Mutating a minibinder against a thioredoxin domain-containing protein

The target was a thioredoxin domain-containing protein from Betaproteobacteria, possibly represented here by a single domain. Its binding site consisted mainly of loops, bordered by short stretches of helix and strand.

Target sequence: MLRIYQILVCCLLSLVLDSGLQAAEQNLSSSFKPESFQAFIDQKTPSMIVFSASYCAHCPAVVRSLAKQSRRMAKPPRLIVVMADELPSQADKNRIYNDVDRLMVFEGSEMAIRHAVNPTWRGLTPFVVLVGKDGRASYFNGQPPGPDLQAWLSQQAP

Starting binder, 65 residues: SDYEYAYYIAKQMYKYFQELIKNGGTLEDFEKFMKEYKKYLTKEEYKYYYRYYYKKLKKALRRRR

In silico complex, binder last:
Amino acid sequence: MLRIYQILVCCLLSLVLDSGLQAAEQNLSSSFKPESFQAFIDQKTPSMIVFSASYCAHCPAVVRSLAKQSRRMAKPPRLIVVMADELPSQADKNRIYNDVDRLMVFEGSEMAIRHAVNPTWRGLTPFVVLVGKDGRASYFNGQPPGPDLQAWLSQQAP
Amino acid sequence: SDYEYAYYIAKQMYKYFQELIKNGGTLEDFEKFMKEYKKYLTKEEYKYYYRYYYKKLKKALRRRR
Repeated sequence: MLRIYQILVCCLLSLVLDSGLQAAEQNLSSSFKPESFQAFIDQKTPSMIVFSASYCAHCPAVVRSLAKQSRRMAKPPRLIVVMADELPSQADKNRIYNDVDRLMVFEGSEMAIRHAVNPTWRGLTPFVVLVGKDGRASYFNGQPPGPDLQAWLSQQAP
Repeated sequence: SDYEYAYYIAKQMYKYFQELIKNGGTLEDFEKFMKEYKKYLTKEEYKYYYRYYYKKLKKALRRRR
């Protein structure tokens, strides 16, 4: 009786923990707030952040290019896409953003968010930020030049 | 840069389209809008914007009916 009860409680706790972990993973915020950028910097996890918008005709090609170029690495940096206006539809997510590790959208003041990312950024998209494992950020208006991207990718290797 | 010009045109089109919808714009108004901007766009940009804005127009027209 007591041994069976302890096994059942452990199984129930395991199920609750699994559900909580799945819920936490699914509940990862899609909101990109003014404080979100510094949080990514502080993680010191190699990340490629593309600021995009639904009306940004050149953003899909930049996202695809970054995904393709990083795929050659054994451990690619994270590919994060941040929409300035709205999250894409499921169809556009599957067609355009299927290789993206996180898809986010602005929440709060656009001006405060842009200032937190880079005070000189006037909102141009695609805007690409390469965050290194050392927390250093590199900023690009559009597609990073091939040599710059390859050098940065090499620096992020373990 | 090429991205700066493209972004400027994208923002102008976005503002124009919002006004078009606000004023009850028709399919004819939409075709004129796309024709007006075509000369500022590459072929790939035109294709993207036509698809993007036509989808929004269809949604707006359905809501009127």

Binder helix 1 lay against target Y55, H58 and the loop from G123 to P126. Helix 3 faced target S54 to H58, E86, D92 and R95. Nothing was measured experimentally; all structures and binding effects were computational predictions. Each design was made from, and compared with, the best so far, called the parent. Mutation positions refer to the binder.

1. When Y to N at position 3, E to F at position 4 and Y to R at position 52 were introduced, predicted affinity fell sharply. In the parent, binder Y3 had rested against target H58, L124, P126 and G142, E4 against L124, and Y52 against S54 and Y55. The variant could not be placed reliably, and no single mutation could be blamed.

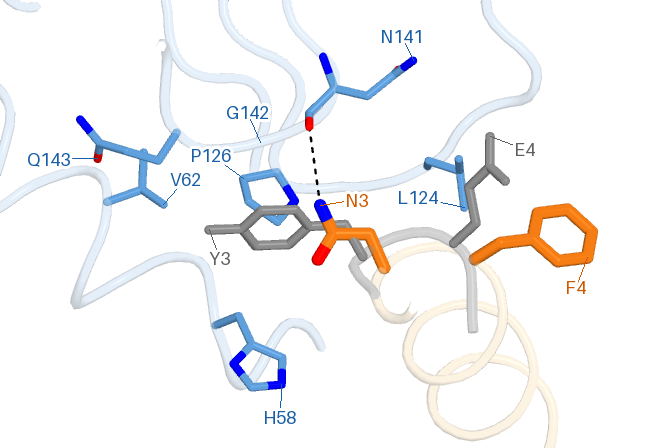
Y to N at position 3 and E to F at position 4 near target H58, L124 and P126, with old side chains gray, new ones orange and target residues blue. Each close-up shows one of several predicted models, with close polar atoms joined by dashes; the description keeps to bonds found in a majority of the models.

2. With Y to H at position 7, Y to F at position 48 and Y to V at position 52, modelled affinity was much lower. Binder H7 hydrogen-bonded to the backbone of target T125 instead of G123. F48 and V52 both lost hydrogen bonds to target S54, and V52 also lost Y55. New backbone bonds from binder Y3 and Y49 evidently did not compensate.

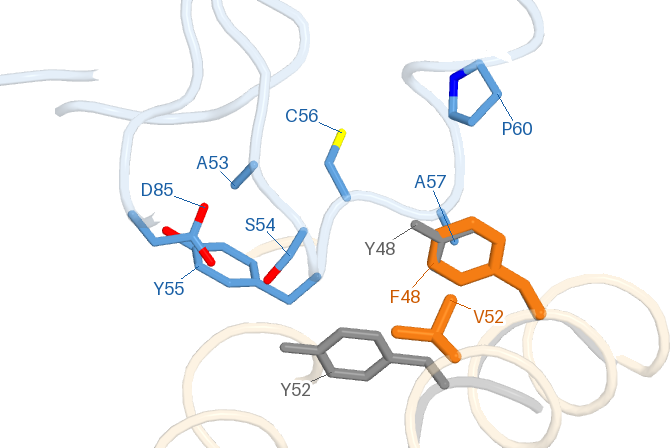
Y to F at position 48 and Y to V at position 52 beside target S54 to A57.

3. The computed effect of Y to F at position 48 alone was improved binding. The ring gave up its hydrogen bond to the target S54 backbone, kept C56 and A57, and gained Y55. This patch probably rewarded nonpolar contact more than a hydroxyl, which is costly to strip of water. This design became the parent.

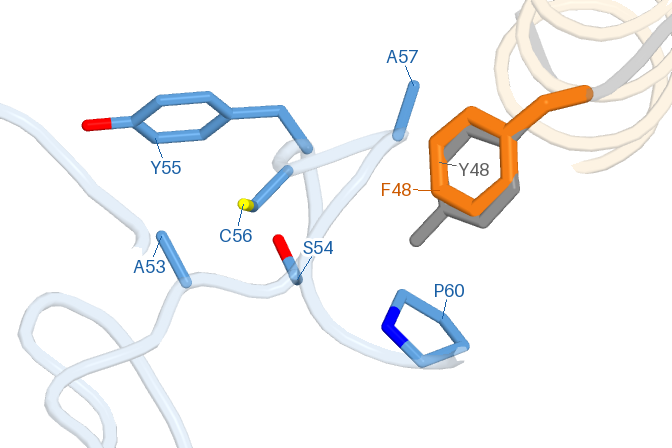
Y to F at position 48 beside target S54, Y55, C56 and A57.

4. Introducing Y to P at position 3, Y to V at position 49 and R to K at position 51 greatly reduced predicted affinity. No dependable binding arrangement emerged. Binder Y3 had been hydrogen-bonded to the target Q143 backbone, and Y49 had leaned on A57, so two contacting rings were removed together. Lysine preserved the positive charge that had sat near target R95.

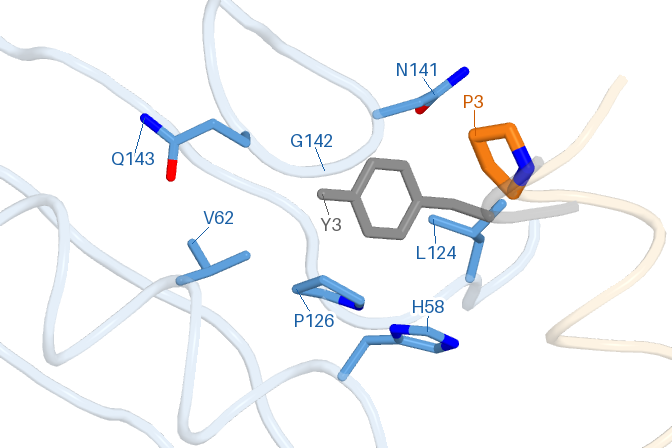
Y to P at position 3, overlaid on the parent's pose, near target H58, P126 and Q143.

5. The variant with only Y to H at position 7 had far lower computed affinity. Histidine still touched target L124 but lost both the packing against G123 and the hydrogen bond to its backbone. Tyrosine's longer reach probably let it do both jobs.

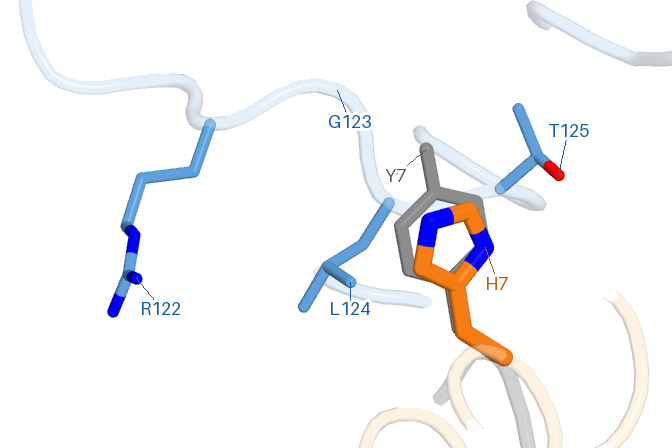
Y to H at position 7 beside target G123 and L124.

6. The predicted effect of K to H at position 11 was a large loss of binding. Lysine had lain against target Y55, whereas histidine made no lasting contact. Binder Y3 also left target H58, while gaining N141 and backbone bonds to L124 and P126. A long, flexible chain seemed better able to reach Y55.

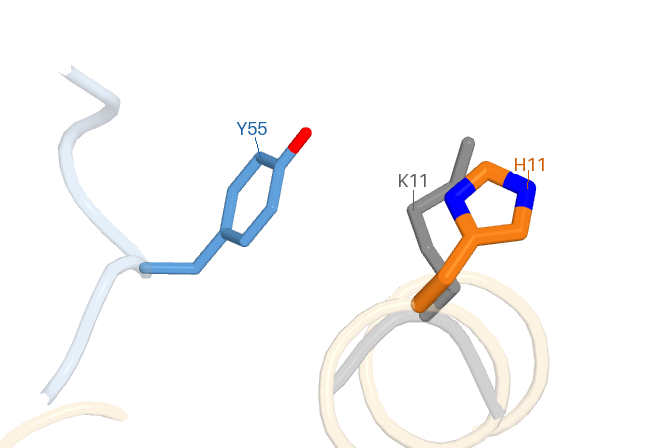
K to H at position 11 near target Y55.

7. When A to G at position 10, K to R at position 11 and F to W at position 48 were combined, modelled affinity dropped steeply. Binder R11 added a hydrogen bond to target Y55, and W48 kept the same neighbours. Position 10 lost its faint touch on Y55, and binder Y3 lost L124. These small changes hardly explained the drop, although glycine may have destabilized helix 1.

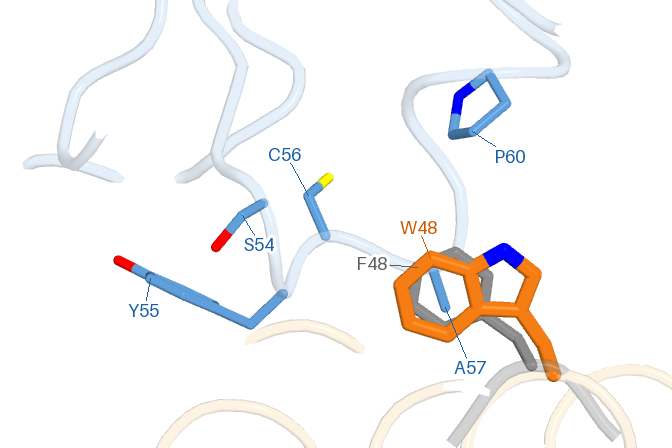
F to W at position 48 beside target Y55, C56 and A57.

8. With Y to F at position 3, R to Y at position 51 and Y to E at position 53, expected affinity was much lower. The model found no convincing complex. Phenylalanine lacked the hydroxyl that probably bonded to target Q143, and glutamate replaced a ring that had only grazed Y55. Removing the positive charge near target R95 did not rescue the combination.

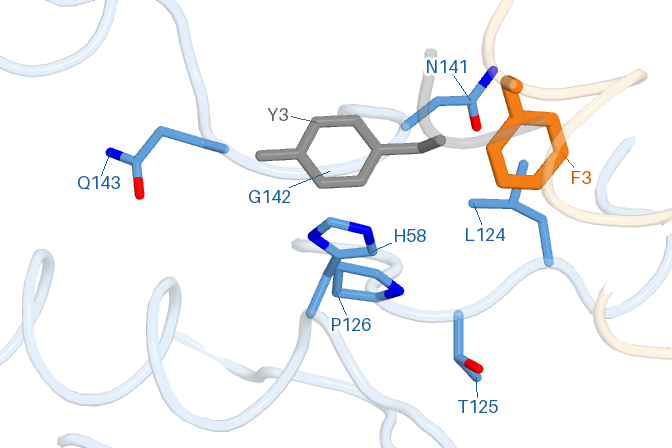
Y to F at position 3, overlaid on the parent's pose, near target H58, P126 and Q143.

9. Together, E to Q at position 4, K to H at position 11 and Y to F at position 52 severely reduced predicted binding. The parent's residues had contacted target L124, Y55 and S54, but the variant's placement was uncertain. Histidine at position 11 had been damaging alone and may have sufficed here.

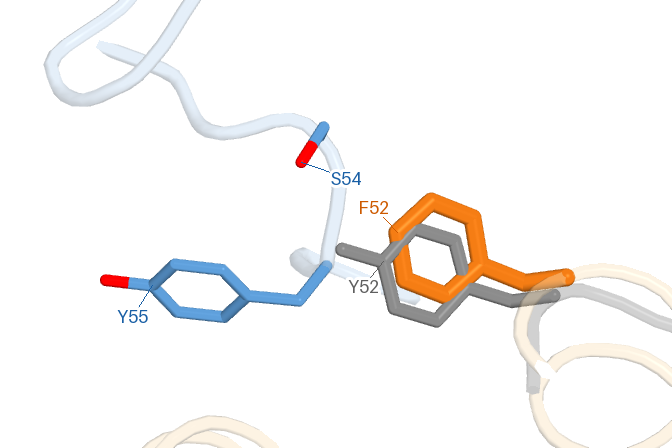
Y to F at position 52 beside target S54 and Y55.

10. When Y to V at position 52 was introduced alone, computed affinity fell sharply. Tyrosine had covered target S54 and Y55 and hydrogen-bonded to S54; valine merely brushed S54. It was probably too short to span the gap.

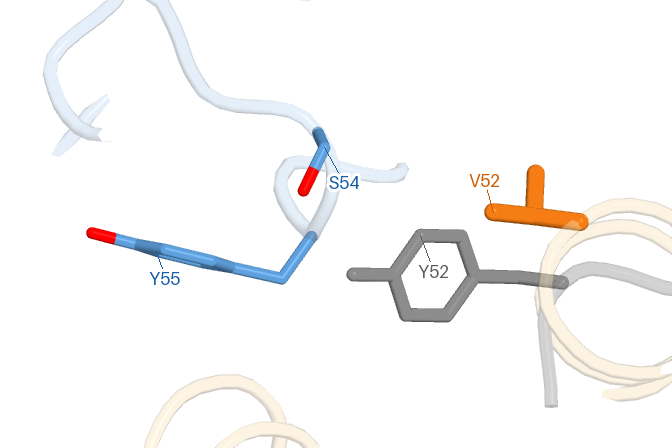
Y to V at position 52 near target S54 and Y55.

11. The variant with Y to F at position 52 had lower predicted affinity, though the loss was smaller than with valine. The ring still met target S54 and Y55, but the hydrogen bond to S54 disappeared. A new bond from binder K11 to Y55 did not make up for it. Here, unlike at position 48, both ring and hydroxyl appeared useful.

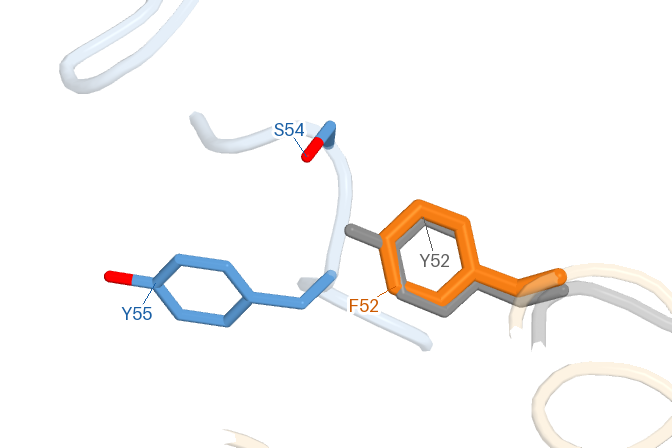
Y to F at position 52 alongside target S54 and Y55.

12. The modelled effect of E to V at position 4, Y to I at position 7 and Y to Q at position 52 was much weaker binding. No trustworthy complex was obtained. The design removed the tyrosines bonded to target G123 and S54, each already shown to be sensitive, and altered a contact with L124.

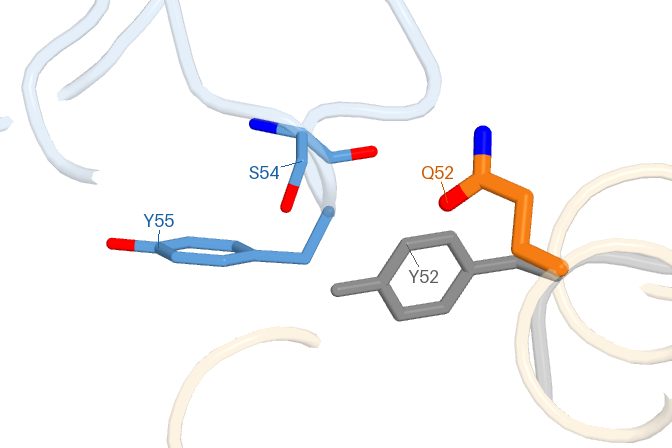
Y to Q at position 52, overlaid on the parent's pose, near target S54 and Y55.

13. When Y to T at position 3, A to Q at position 6 and K to R at position 56 were introduced, predicted affinity held about level. Binder T3 retained only target L124, but Q6 packed against H58, which alanine had scarcely reached. R56 preserved the salt bridge to target E86. The glutamine may have offset the lost ring. The parent was retained.

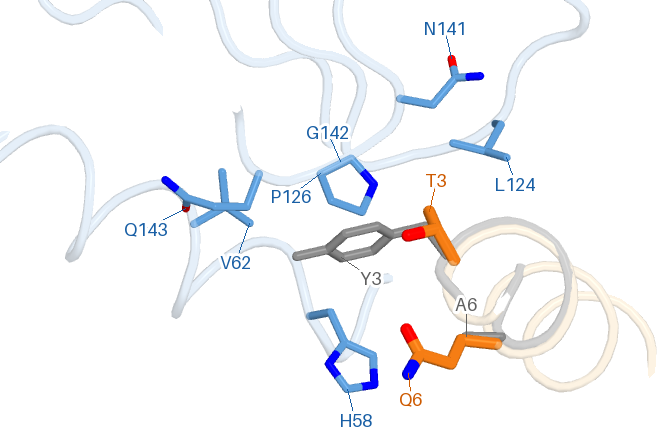
Y to T at position 3 and A to Q at position 6 near target H58, L124 and P126.

14. With Y to H at position 3, F to D at position 48 and Y to K at position 52, computed affinity was far lower. The binder had no well-defined placement. Its contact near target H58 and P126 was altered, and charges replaced both rings facing S54 to A57, probably a poor match for that uncharged loop.

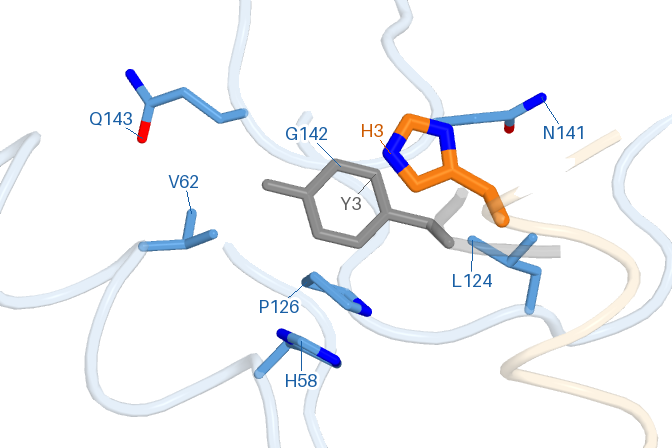
Y to H at position 3, overlaid on the parent's pose, near target H58, P126 and Q143.

15. The predicted effect of Y to K at position 14, Y to L at position 40 and Y to H at position 49 was improved binding. Binder K14 lay against target Y55 as tyrosine had, and position 40, in helix 2, stayed clear of the target. H49 only grazed Y55 and A57, and binder Y3 lost L124. The contacts did not explain the gain, and no mutation could be credited individually. This design became the parent.

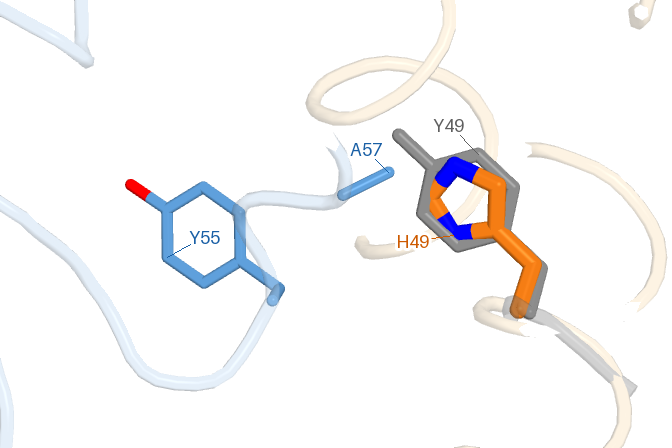
Y to H at position 49 near target Y55 and A57.

16. Introducing Y to L at position 7, A to V at position 10 and H to V at position 49 greatly lowered expected affinity. The complex could not be modelled with confidence. Positions 10 and 49 had made only glancing contacts, so the loss of binder Y7, with its bond to target G123, was a plausible but unproven cause.

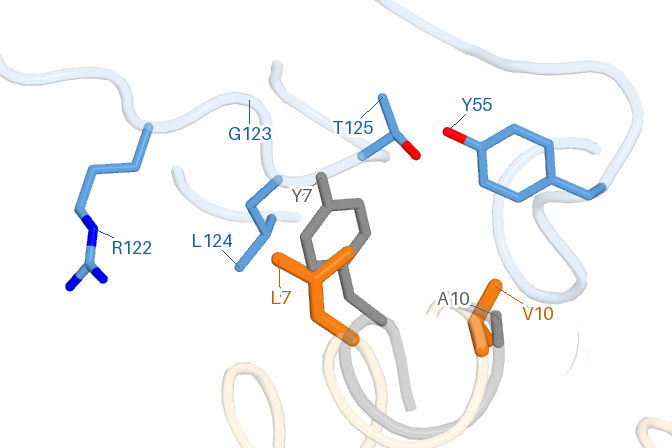
Y to L at position 7 and A to V at position 10, overlaid on the parent's pose, near target Y55, G123 and L124.

Design 15 was the best overall, with a confidently modelled interface and predicted binding far better than the start. It carried Y to K at position 14, Y to L at position 40, Y to F at position 48 and Y to H at position 49.

Final sequence: SDYEYAYYIAKQMKKYFQELIKNGGTLEDFEKFMKEYKKLLTKEEYKFHYRYYYKKLKKALRRRR

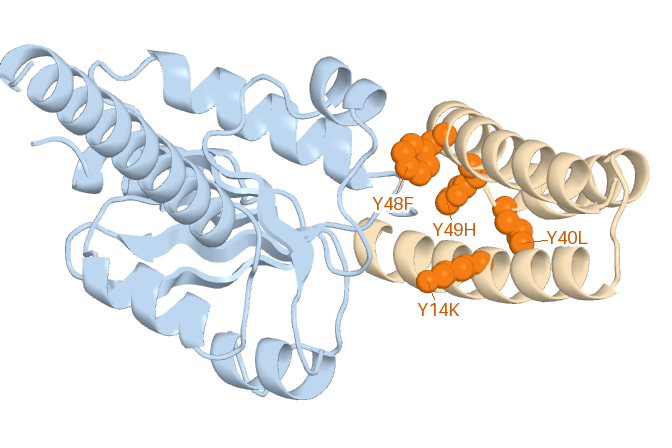
The final complex, with the target pale blue, the binder pale orange and side chains differing from the start as orange spheres.

For this target, the predictions favored three aromatic anchors on the binder. These were tyrosine at position 7, bonded to the target G123 backbone; phenylalanine at position 48, against Y55, C56, A57 and P60; and tyrosine at position 52, covering Y55 and bonded to S54. They also favored a long side chain, lysine, at position 11 against Y55.

Binder Y3 made broad contact around target H58 and P126, but proved replaceable in one combination. Position 56 accommodated lysine or arginine opposite target E86, while binder E45 bonded to H58 but was never varied. Positions 14 and 49 did not need tyrosine. The predictions argued against histidine at positions 7 and 11, and against shrinking Y52 or removing its hydroxyl.